User: An arginine on one helix of this target, a YjbQ family protein, faces a nanobody and meets both its hydrophobic and its polar side chains. What holds the pair together at the start?

The target sequence is METTAPEQHRDLTDAVRDVVRRSGLASGLCHVMVLHSTAAVVVNETDDPNIGTDISVALDRAIPDRDGWLHDRIDDNASAHIKAALLGPSELVPVRDGELVLGTWQRIILMEFDGPRKRKVHVQLLPS

The starting nanobody is QVQLQESGGGLVQAGGSLRLSCAASGSSVADDAMGWYRQAPGKQREFVAISVDPIDYVAGSVKGRFTISRDNAKNTVYLQMNSLEPEDTAVYYCNVDHGGGEYWGQGTQVTVSA

Structure prediction before any mutation:
Amino acid sequence: METTAPEQHRDLTDAVRDVVRRSGLASGLCHVMVLHSTAAVVVNETDDPNIGTDISVALDRAIPDRDGWLHDRIDDNASAHIKAALLGPSELVPVRDGELVLGTWQRIILMEFDGPRKRKVHVQLLPS
Amino acid sequence: QVQLQESGGGLVQAGGSLRLSCAASGSSVADDAMGWYRQAPGKQREFVAISVDPIDYVAGSVKGRFTISRDNAKNTVYLQMNSLEPEDTAVYYCNVDHGGGEYWGQGTQVTVSA
């Protein structure tokens, strides 16, 4: 997936559902991990896209760019690393009856903090 | 409408490698889920791999040996099969979900000899 802005969010839920359904997993756990240190995975709402925007704005206020961060001496993206570390790179979602166990408004979301970039997401399925 | 053409099958000795290709024509499949399945004689069709951007996933039975990849500029999905075993002998089918429809290739035979 190629992100198109410095910060953005992308709904992964339908892609993850496709993996679960084709795998034939009836019951277990689905681990979703972004393989990058400046992006994160969260479970939250996308029906109102403002939620993802508000999360990014709140993080920008708490963790400003170029606020004396030591890593900015190398790559000028220390705030992106910190935001990604706070949210975490992964989510663990149950699978029951061949479906992801998500509430009505819950979606699996990729959060980009250092775009535009090519991002890879790993899914691991664990039977139970 | 989408047409799928698999290629790259053949006979290989155990421990060998093959790369399967599935070229799509008729429409771009860049945004679609594309997968590989296989069917051995007398057995049910078995899921092998799926590519649905940004996720590539392979079935547990082939994890660590098979890799799926995609080249959207060529409208093509690949299955790299390493460390092949006689149990991998099957007809391999490519599949795509496009525009609410499901499309299948004709299949390519893979035969792994001891």

Model: All structures and outcomes here are computed, with each verdict on binding drawn from a predicted interface and none from a measurement. Numbering is sequential along each chain, without an antibody numbering scheme.

That arginine is the target's Arg22. It lies against the binder's Phe47 and Ile50, hydrogen-bonds to Asn95 and forms a salt bridge with Asp97. Nearby, the binder's CDR2 loop spans the target's helix and a neighboring strand carrying Val121 and Val123. Each trial is compared with the reference, the best design so far, which is initially the starting nanobody.

User: What does A33Q do in CDR1?

Model: It is predicted to be severely damaging. The binder's Ala33 only grazes the target's Asp18 and Arg22, and with glutamine there is no reliable model of the complex. The longer side chain may lack room beside the helix.

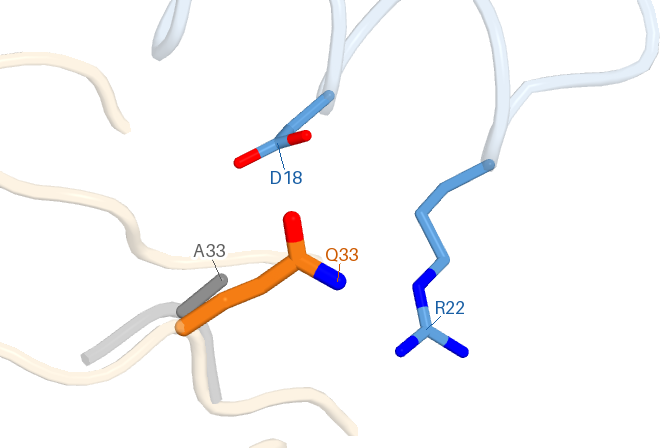
A33Q is shown near Asp18 and Arg22, with the old side chain gray, the new one orange and the target's residues blue. Only one of the repeated predictions is pictured each time, with dashes for its possible hydrogen bonds; some don't hold up in repeat predictions, and the text doesn't count them.

User: What about G35S+P54F, in CDR1 and CDR2?

Model: This pair is predicted to be advantageous and becomes the reference. Ser35 hydrogen-bonds to the target's Arg22, which glycine hardly reached. Phe54 keeps proline's contacts with the target's Met1, Leu12 and Val121, including the backbone hydrogen bond to Val121, and extends to Glu2, Thr3, Arg10, Leu110 and Arg119.

The binder's Asp53 also trades a hydrogen bond with the target's Met1 backbone for a salt bridge with Arg10, while Asp97 comes close to the target's like-charged Asp18. Fuller packing and the new polar bonds could both help, so neither edit gets sole credit.

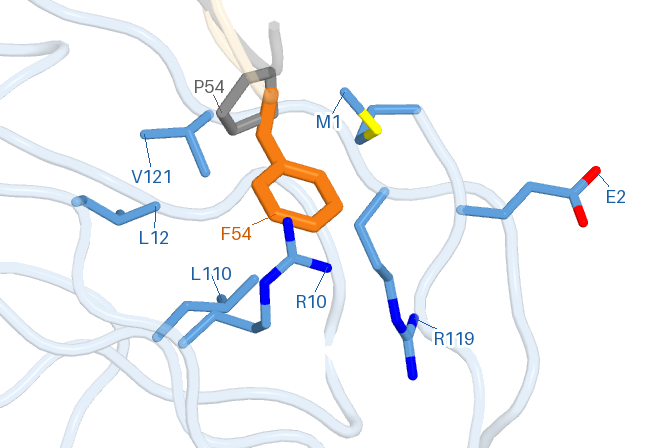
P54F is shown with the target's Met1, Arg10, Leu12, Leu110, Arg119 and Val121.

User: How does F54D fare?

Model: The prediction is severely damaging, and the binder no longer has a dependable placement. Although the target's Arg10 and Arg119 are nearby, Phe54 also covers Leu12, Leu110 and Val121. A short, charged side chain probably suits that greasy surface poorly.

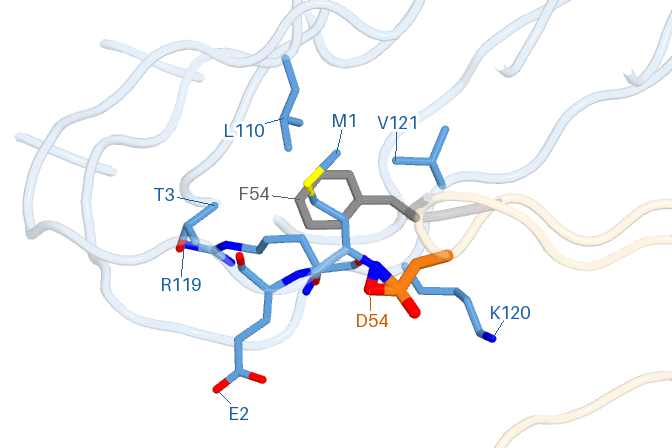
F54D is shown with the target's Met1, Leu110, Arg119 and Val121.

User: And I55P, next along CDR2?

Model: Also severely damaging in the prediction, with no convincing complex. Ile55 nestles between the target's helix, at Ala15 and Val16, and its strand, at Val121 and Val123. Proline likely fills that space less well and may distort the neighboring backbone bond to Val121.

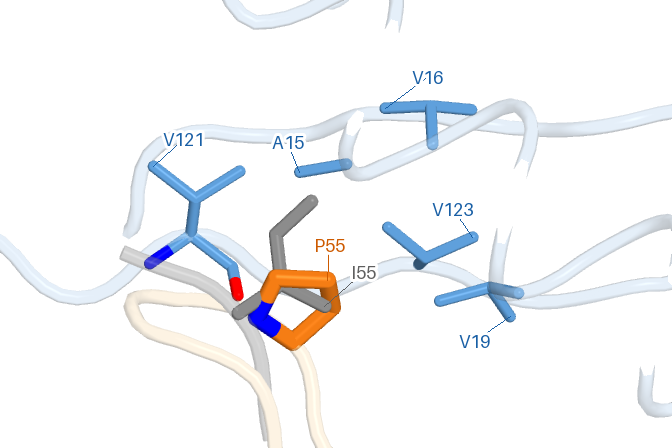
I55P is shown with the target's Ala15, Val16, Val19, Val121 and Val123.

User: What happens with F54L+D97A, which involves CDR3 too?

Model: The pair is predicted to be tolerated, about level with the reference, which stays. Leu54 covers less surface but retains the target's Met1, Arg10, Leu12 and Val121, along with the backbone bond. Ala97 gives up the salt bridge to Arg22 but also removes the charge beside Asp18, and those effects may offset each other.

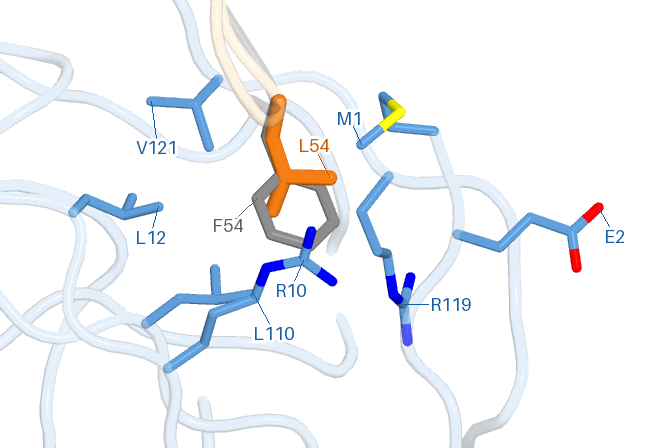
F54L is shown with the target's Met1, Arg10, Leu12 and Val121.

User: How about I50W+F54I, both in CDR2?

Model: Together they are predicted to be highly damaging, leaving the binding arrangement uncertain. Tryptophan may be too bulky where Ile50 rests against the target's Arg22, or isoleucine's branching near the backbone may fit poorly beside Val121. The trial cannot separate these possibilities.

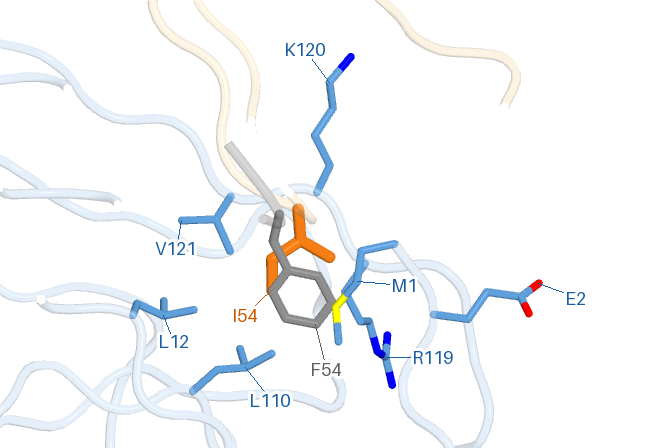
F54I is shown with the target's Met1, Leu12, Leu110 and Val121.

User: Does D53E in CDR2 change anything?

Model: It is predicted to be tolerated, with no real gain, so Asp53 stays. Glutamate preserves the salt bridge to the target's Arg10 and adds contact with Ala15. Either length of acidic side chain seems able to reach the arginine.

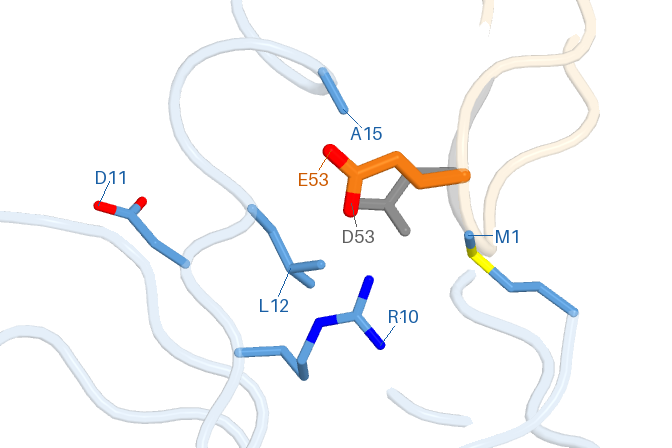
D53E is shown with the target's Arg10, Leu12 and Ala15.

User: What comes of I50T+D97L?

Model: The combination is predicted to be damaging. Thr50 still touches the target's Arg22, but Leu97 loses the salt bridge and merely brushes Asp18, Arg21 and Arg22. The binder's Asn95 regains a hydrogen bond to Arg22, and Phe47 regains contact with the target's Ser23, without making up the difference. Since an earlier pair removed Asp97 without net cost, the smaller, more polar Thr50 may contribute to the decline.

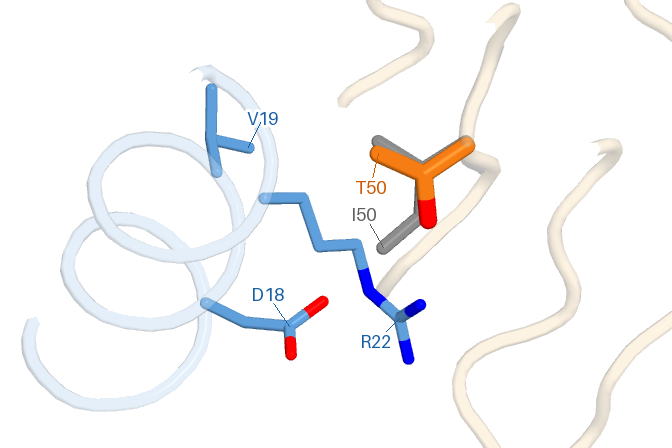
I50T is shown with the target's Asp18, Val19 and Arg22.

User: And D56Y+D97H, in CDR2 and CDR3?

Model: These edits are predicted to be severely damaging. Asp56, paired with the target's Lys120 in the starting design, only skims Val121 in the reference, and tyrosine just skims Met1 and Val121. His97 replaces the salt bridge to Arg22 with a hydrogen bond. These modest contact changes do not explain so large a drop.

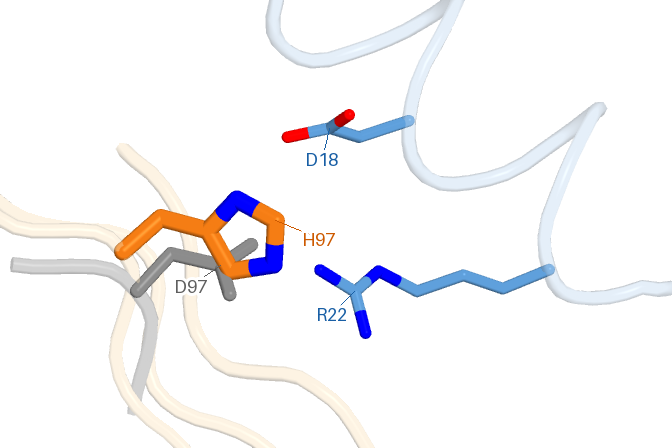
D97H is shown with the target's Asp18 and Arg22.

User: What does F54Y+Y57M do to CDR2?

Model: It is predicted to be very damaging, and no trustworthy complex emerges. Tyr54 brings a hydroxyl to a partly hydrophobic patch, while Met57 removes the ring that lies against the target's Val19, Ser23 and Leu125. Either could be responsible.

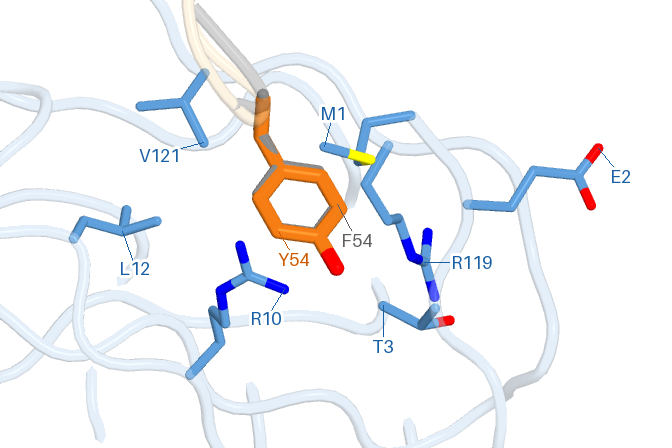
F54Y is shown with the target's Met1, Arg10, Leu12, Arg119 and Val121.

User: What about F54M?

Model: Methionine is predicted to be advantageous, so the reference now carries Ser35 and Met54. It keeps the target's Met1, Arg10, Leu110, Arg119 and Val121, plus the backbone bond, while letting go of Glu2, Thr3 and Leu12. The binder's Ile50 also regains contact with the target's Asp18. A flexible hydrophobic chain may settle into this patch better than a rigid ring, even while touching less of it.

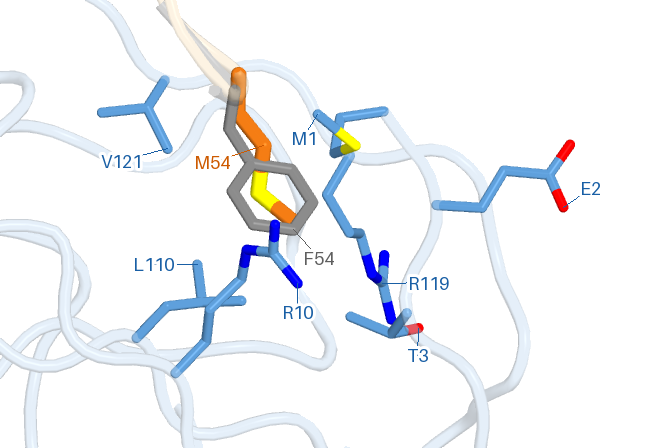
F54M is shown with the target's Met1, Arg10, Leu110, Arg119 and Val121.

User: How does V52I+M54Q compare?

Model: It is predicted to be severely damaging, with no clear placement for the binder. Val52 in CDR2 sits against the target's Ala15, where a larger side chain may crowd the helix. Glutamine resembles methionine in length but brings a polar amide toward the target's Leu110 and Val121. Neither edit is tested alone.

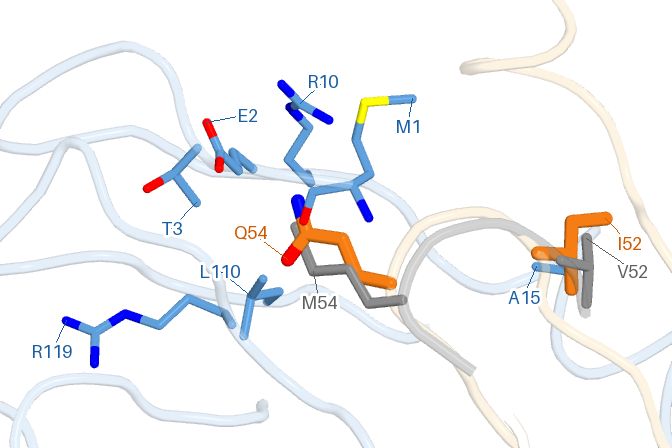
M54Q and V52I are shown with the target's Met1, Arg10, Ala15, Leu110 and Arg119.

User: What is the effect of D53L?

Model: The predicted effect is damaging. Leucine touches the target's Ala15 but cannot form the salt bridge with Arg10, and the binder's Ile50 loses contact with Asp18. Because glutamate was tolerated here, the missing negative charge is a likely cause.

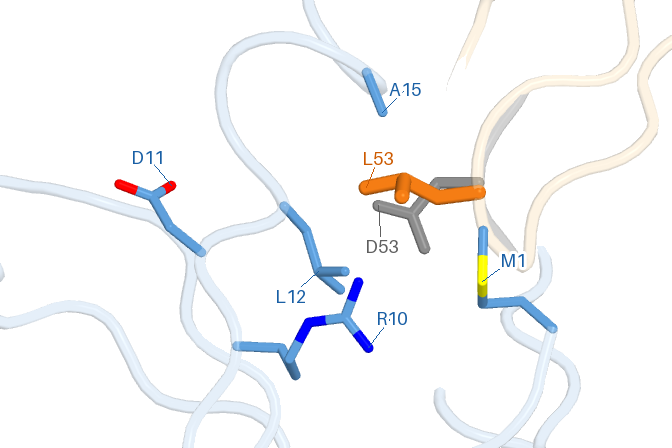
D53L is shown with the target's Arg10, Leu12 and Ala15.

User: And D31V in CDR1?

Model: It is predicted to be tolerated, without improving on the reference, so Asp31 stays. Aspartate only just reaches the target's Met1, and valine makes no lasting contact. The binder's Ile50 loses the target's Asp18 here too, suggesting that this contact matters little.

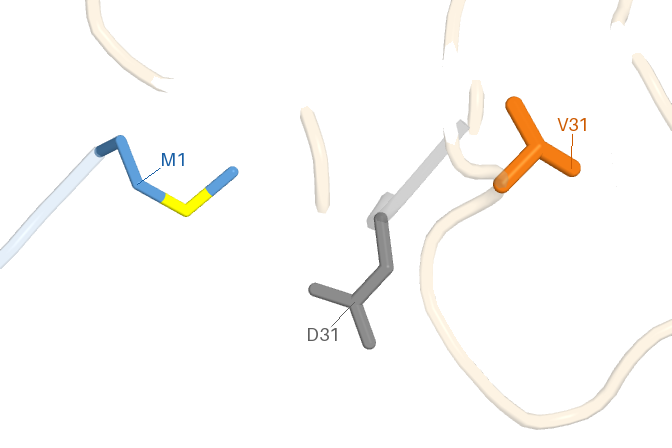
D31V is shown with the target's Met1.

User: What follows from D53I+M54W?

Model: The prediction is highly damaging, and the complex cannot be modelled reliably. Ile53 removes the charge that pairs with the target's Arg10, while tryptophan may overfill the space that Met54 occupies near Leu110 and Val121. Their separate shares are unknown.

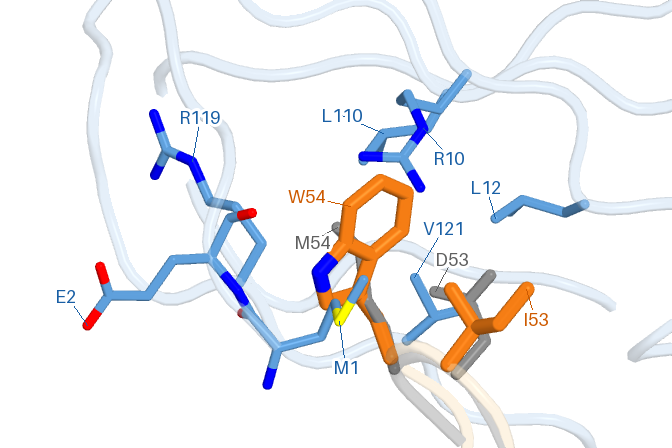
M54W and D53I are shown with the target's Met1, Arg10, Leu110, Arg119 and Val121.

User: How does I50S+I55F turn out?

Model: This pair is predicted to be severely damaging and yields no credible binding arrangement. Serine offers much less surface than Ile50 to the target's Asp18 and Arg22. Phenylalanine keeps position 55 hydrophobic but may be too large for the gap by Val16, Val121 and Val123.

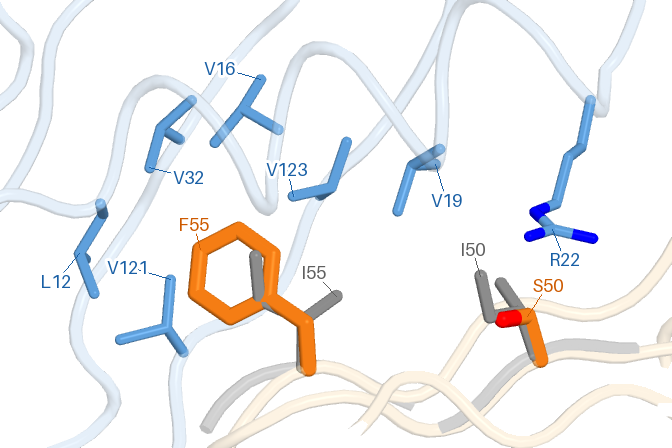
I55F and I50S are shown with the target's Val16, Val19, Arg22, Val121 and Val123, with the variant laid onto the earlier design's pose.

User: What about D53Y?

Model: Tyrosine is predicted to be damaging. It lies against the target's Met1, Arg10 and Leu12 and hydrogen-bonds to Arg10, while the binder's Ile50 again loses Asp18. Extra packing and a neutral hydrogen bond apparently do not replace the salt bridge.

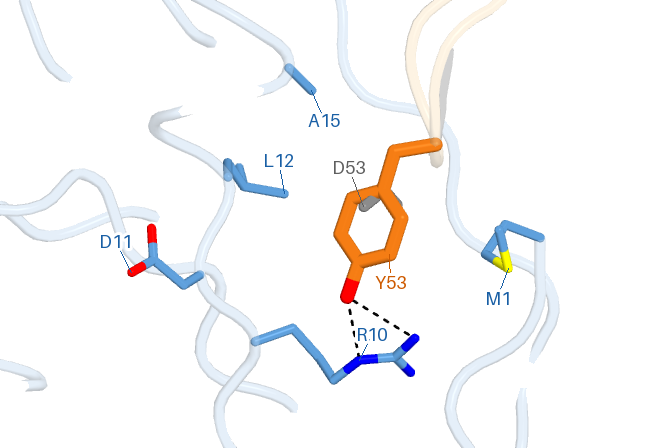
D53Y is shown with the target's Met1, Arg10 and Leu12.

User: And D53E+I55Q?

Model: The two are predicted to be severely damaging, with the binder's position left unresolved. D53E alone was tolerated, albeit alongside Phe54, so suspicion falls on Gln55. Its amide would sit among the target's Ala15, Val16, Val121 and Val123, whose side chains offer no hydrogen-bond partner.

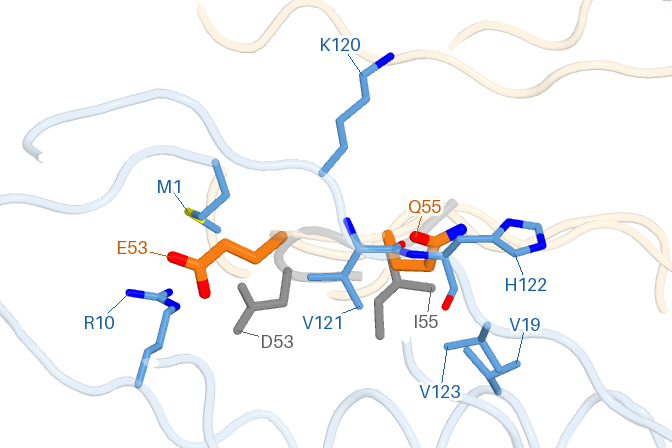
I55Q and D53E are shown with the target's Arg10, Val19, Val121 and Val123, with the variant laid onto the earlier design's pose.

User: Which design comes out best overall?

Model: The one carrying G35S+P54M relative to the start. Its interface is modelled with confidence, and it is predicted to bind far better than the starting nanobody.

Its sequence is QVQLQESGGGLVQAGGSLRLSCAASGSSVADDAMSWYRQAPGKQREFVAISVDMIDYVAGSVKGRFTISRDNAKNTVYLQMNSLEPEDTAVYYCNVDHGGGEYWGQGTQVTVSA

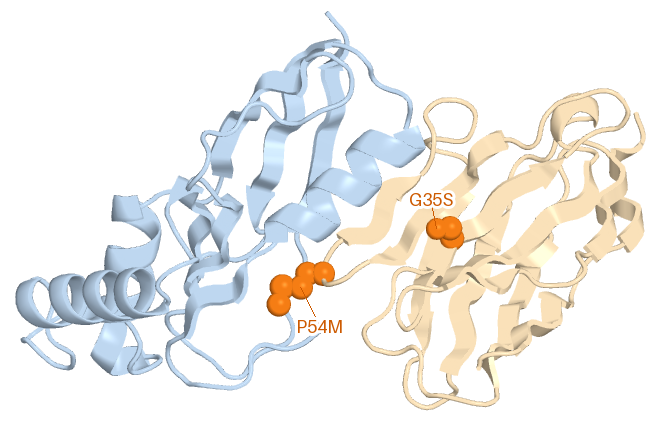
The whole final complex is shown with the target pale blue, the binder pale orange and the side chains that differ from the start as orange spheres.

User: What does this target want from a binder?

Model: The predictions favor a hydrophobic CDR2 core with polar partners for the arginines on either side. Binder position 54 does best with methionine and also accommodates phenylalanine or leucine, each keeping the backbone bond to the target's Val121. The favored designs keep Ile55 between helix and strand, Val52 against the target's Ala15, and Tyr57 against Val19 and Leu125. Position 53 prefers an acid, aspartate or glutamate, facing the target's Arg10.

Around the target's Arg22, the best model has packing from the binder's Phe47 and Ile50, hydrogen bonds from Ser35 and Tyr37, and a salt bridge from Asp97, though that bridge appears dispensable in at least one combination. At the edge, the binder's Lys63 hydrogen-bonds to the target's Gln124.

The predictions argue against glutamine at binder position 33, leucine or tyrosine at 53, aspartate at 54 and proline at 55. Paired edits also suggest, less firmly, avoiding polar side chains at 54 and 55, tryptophan at 54, an aromatic ring at 55, and much larger or smaller replacements for Ile50.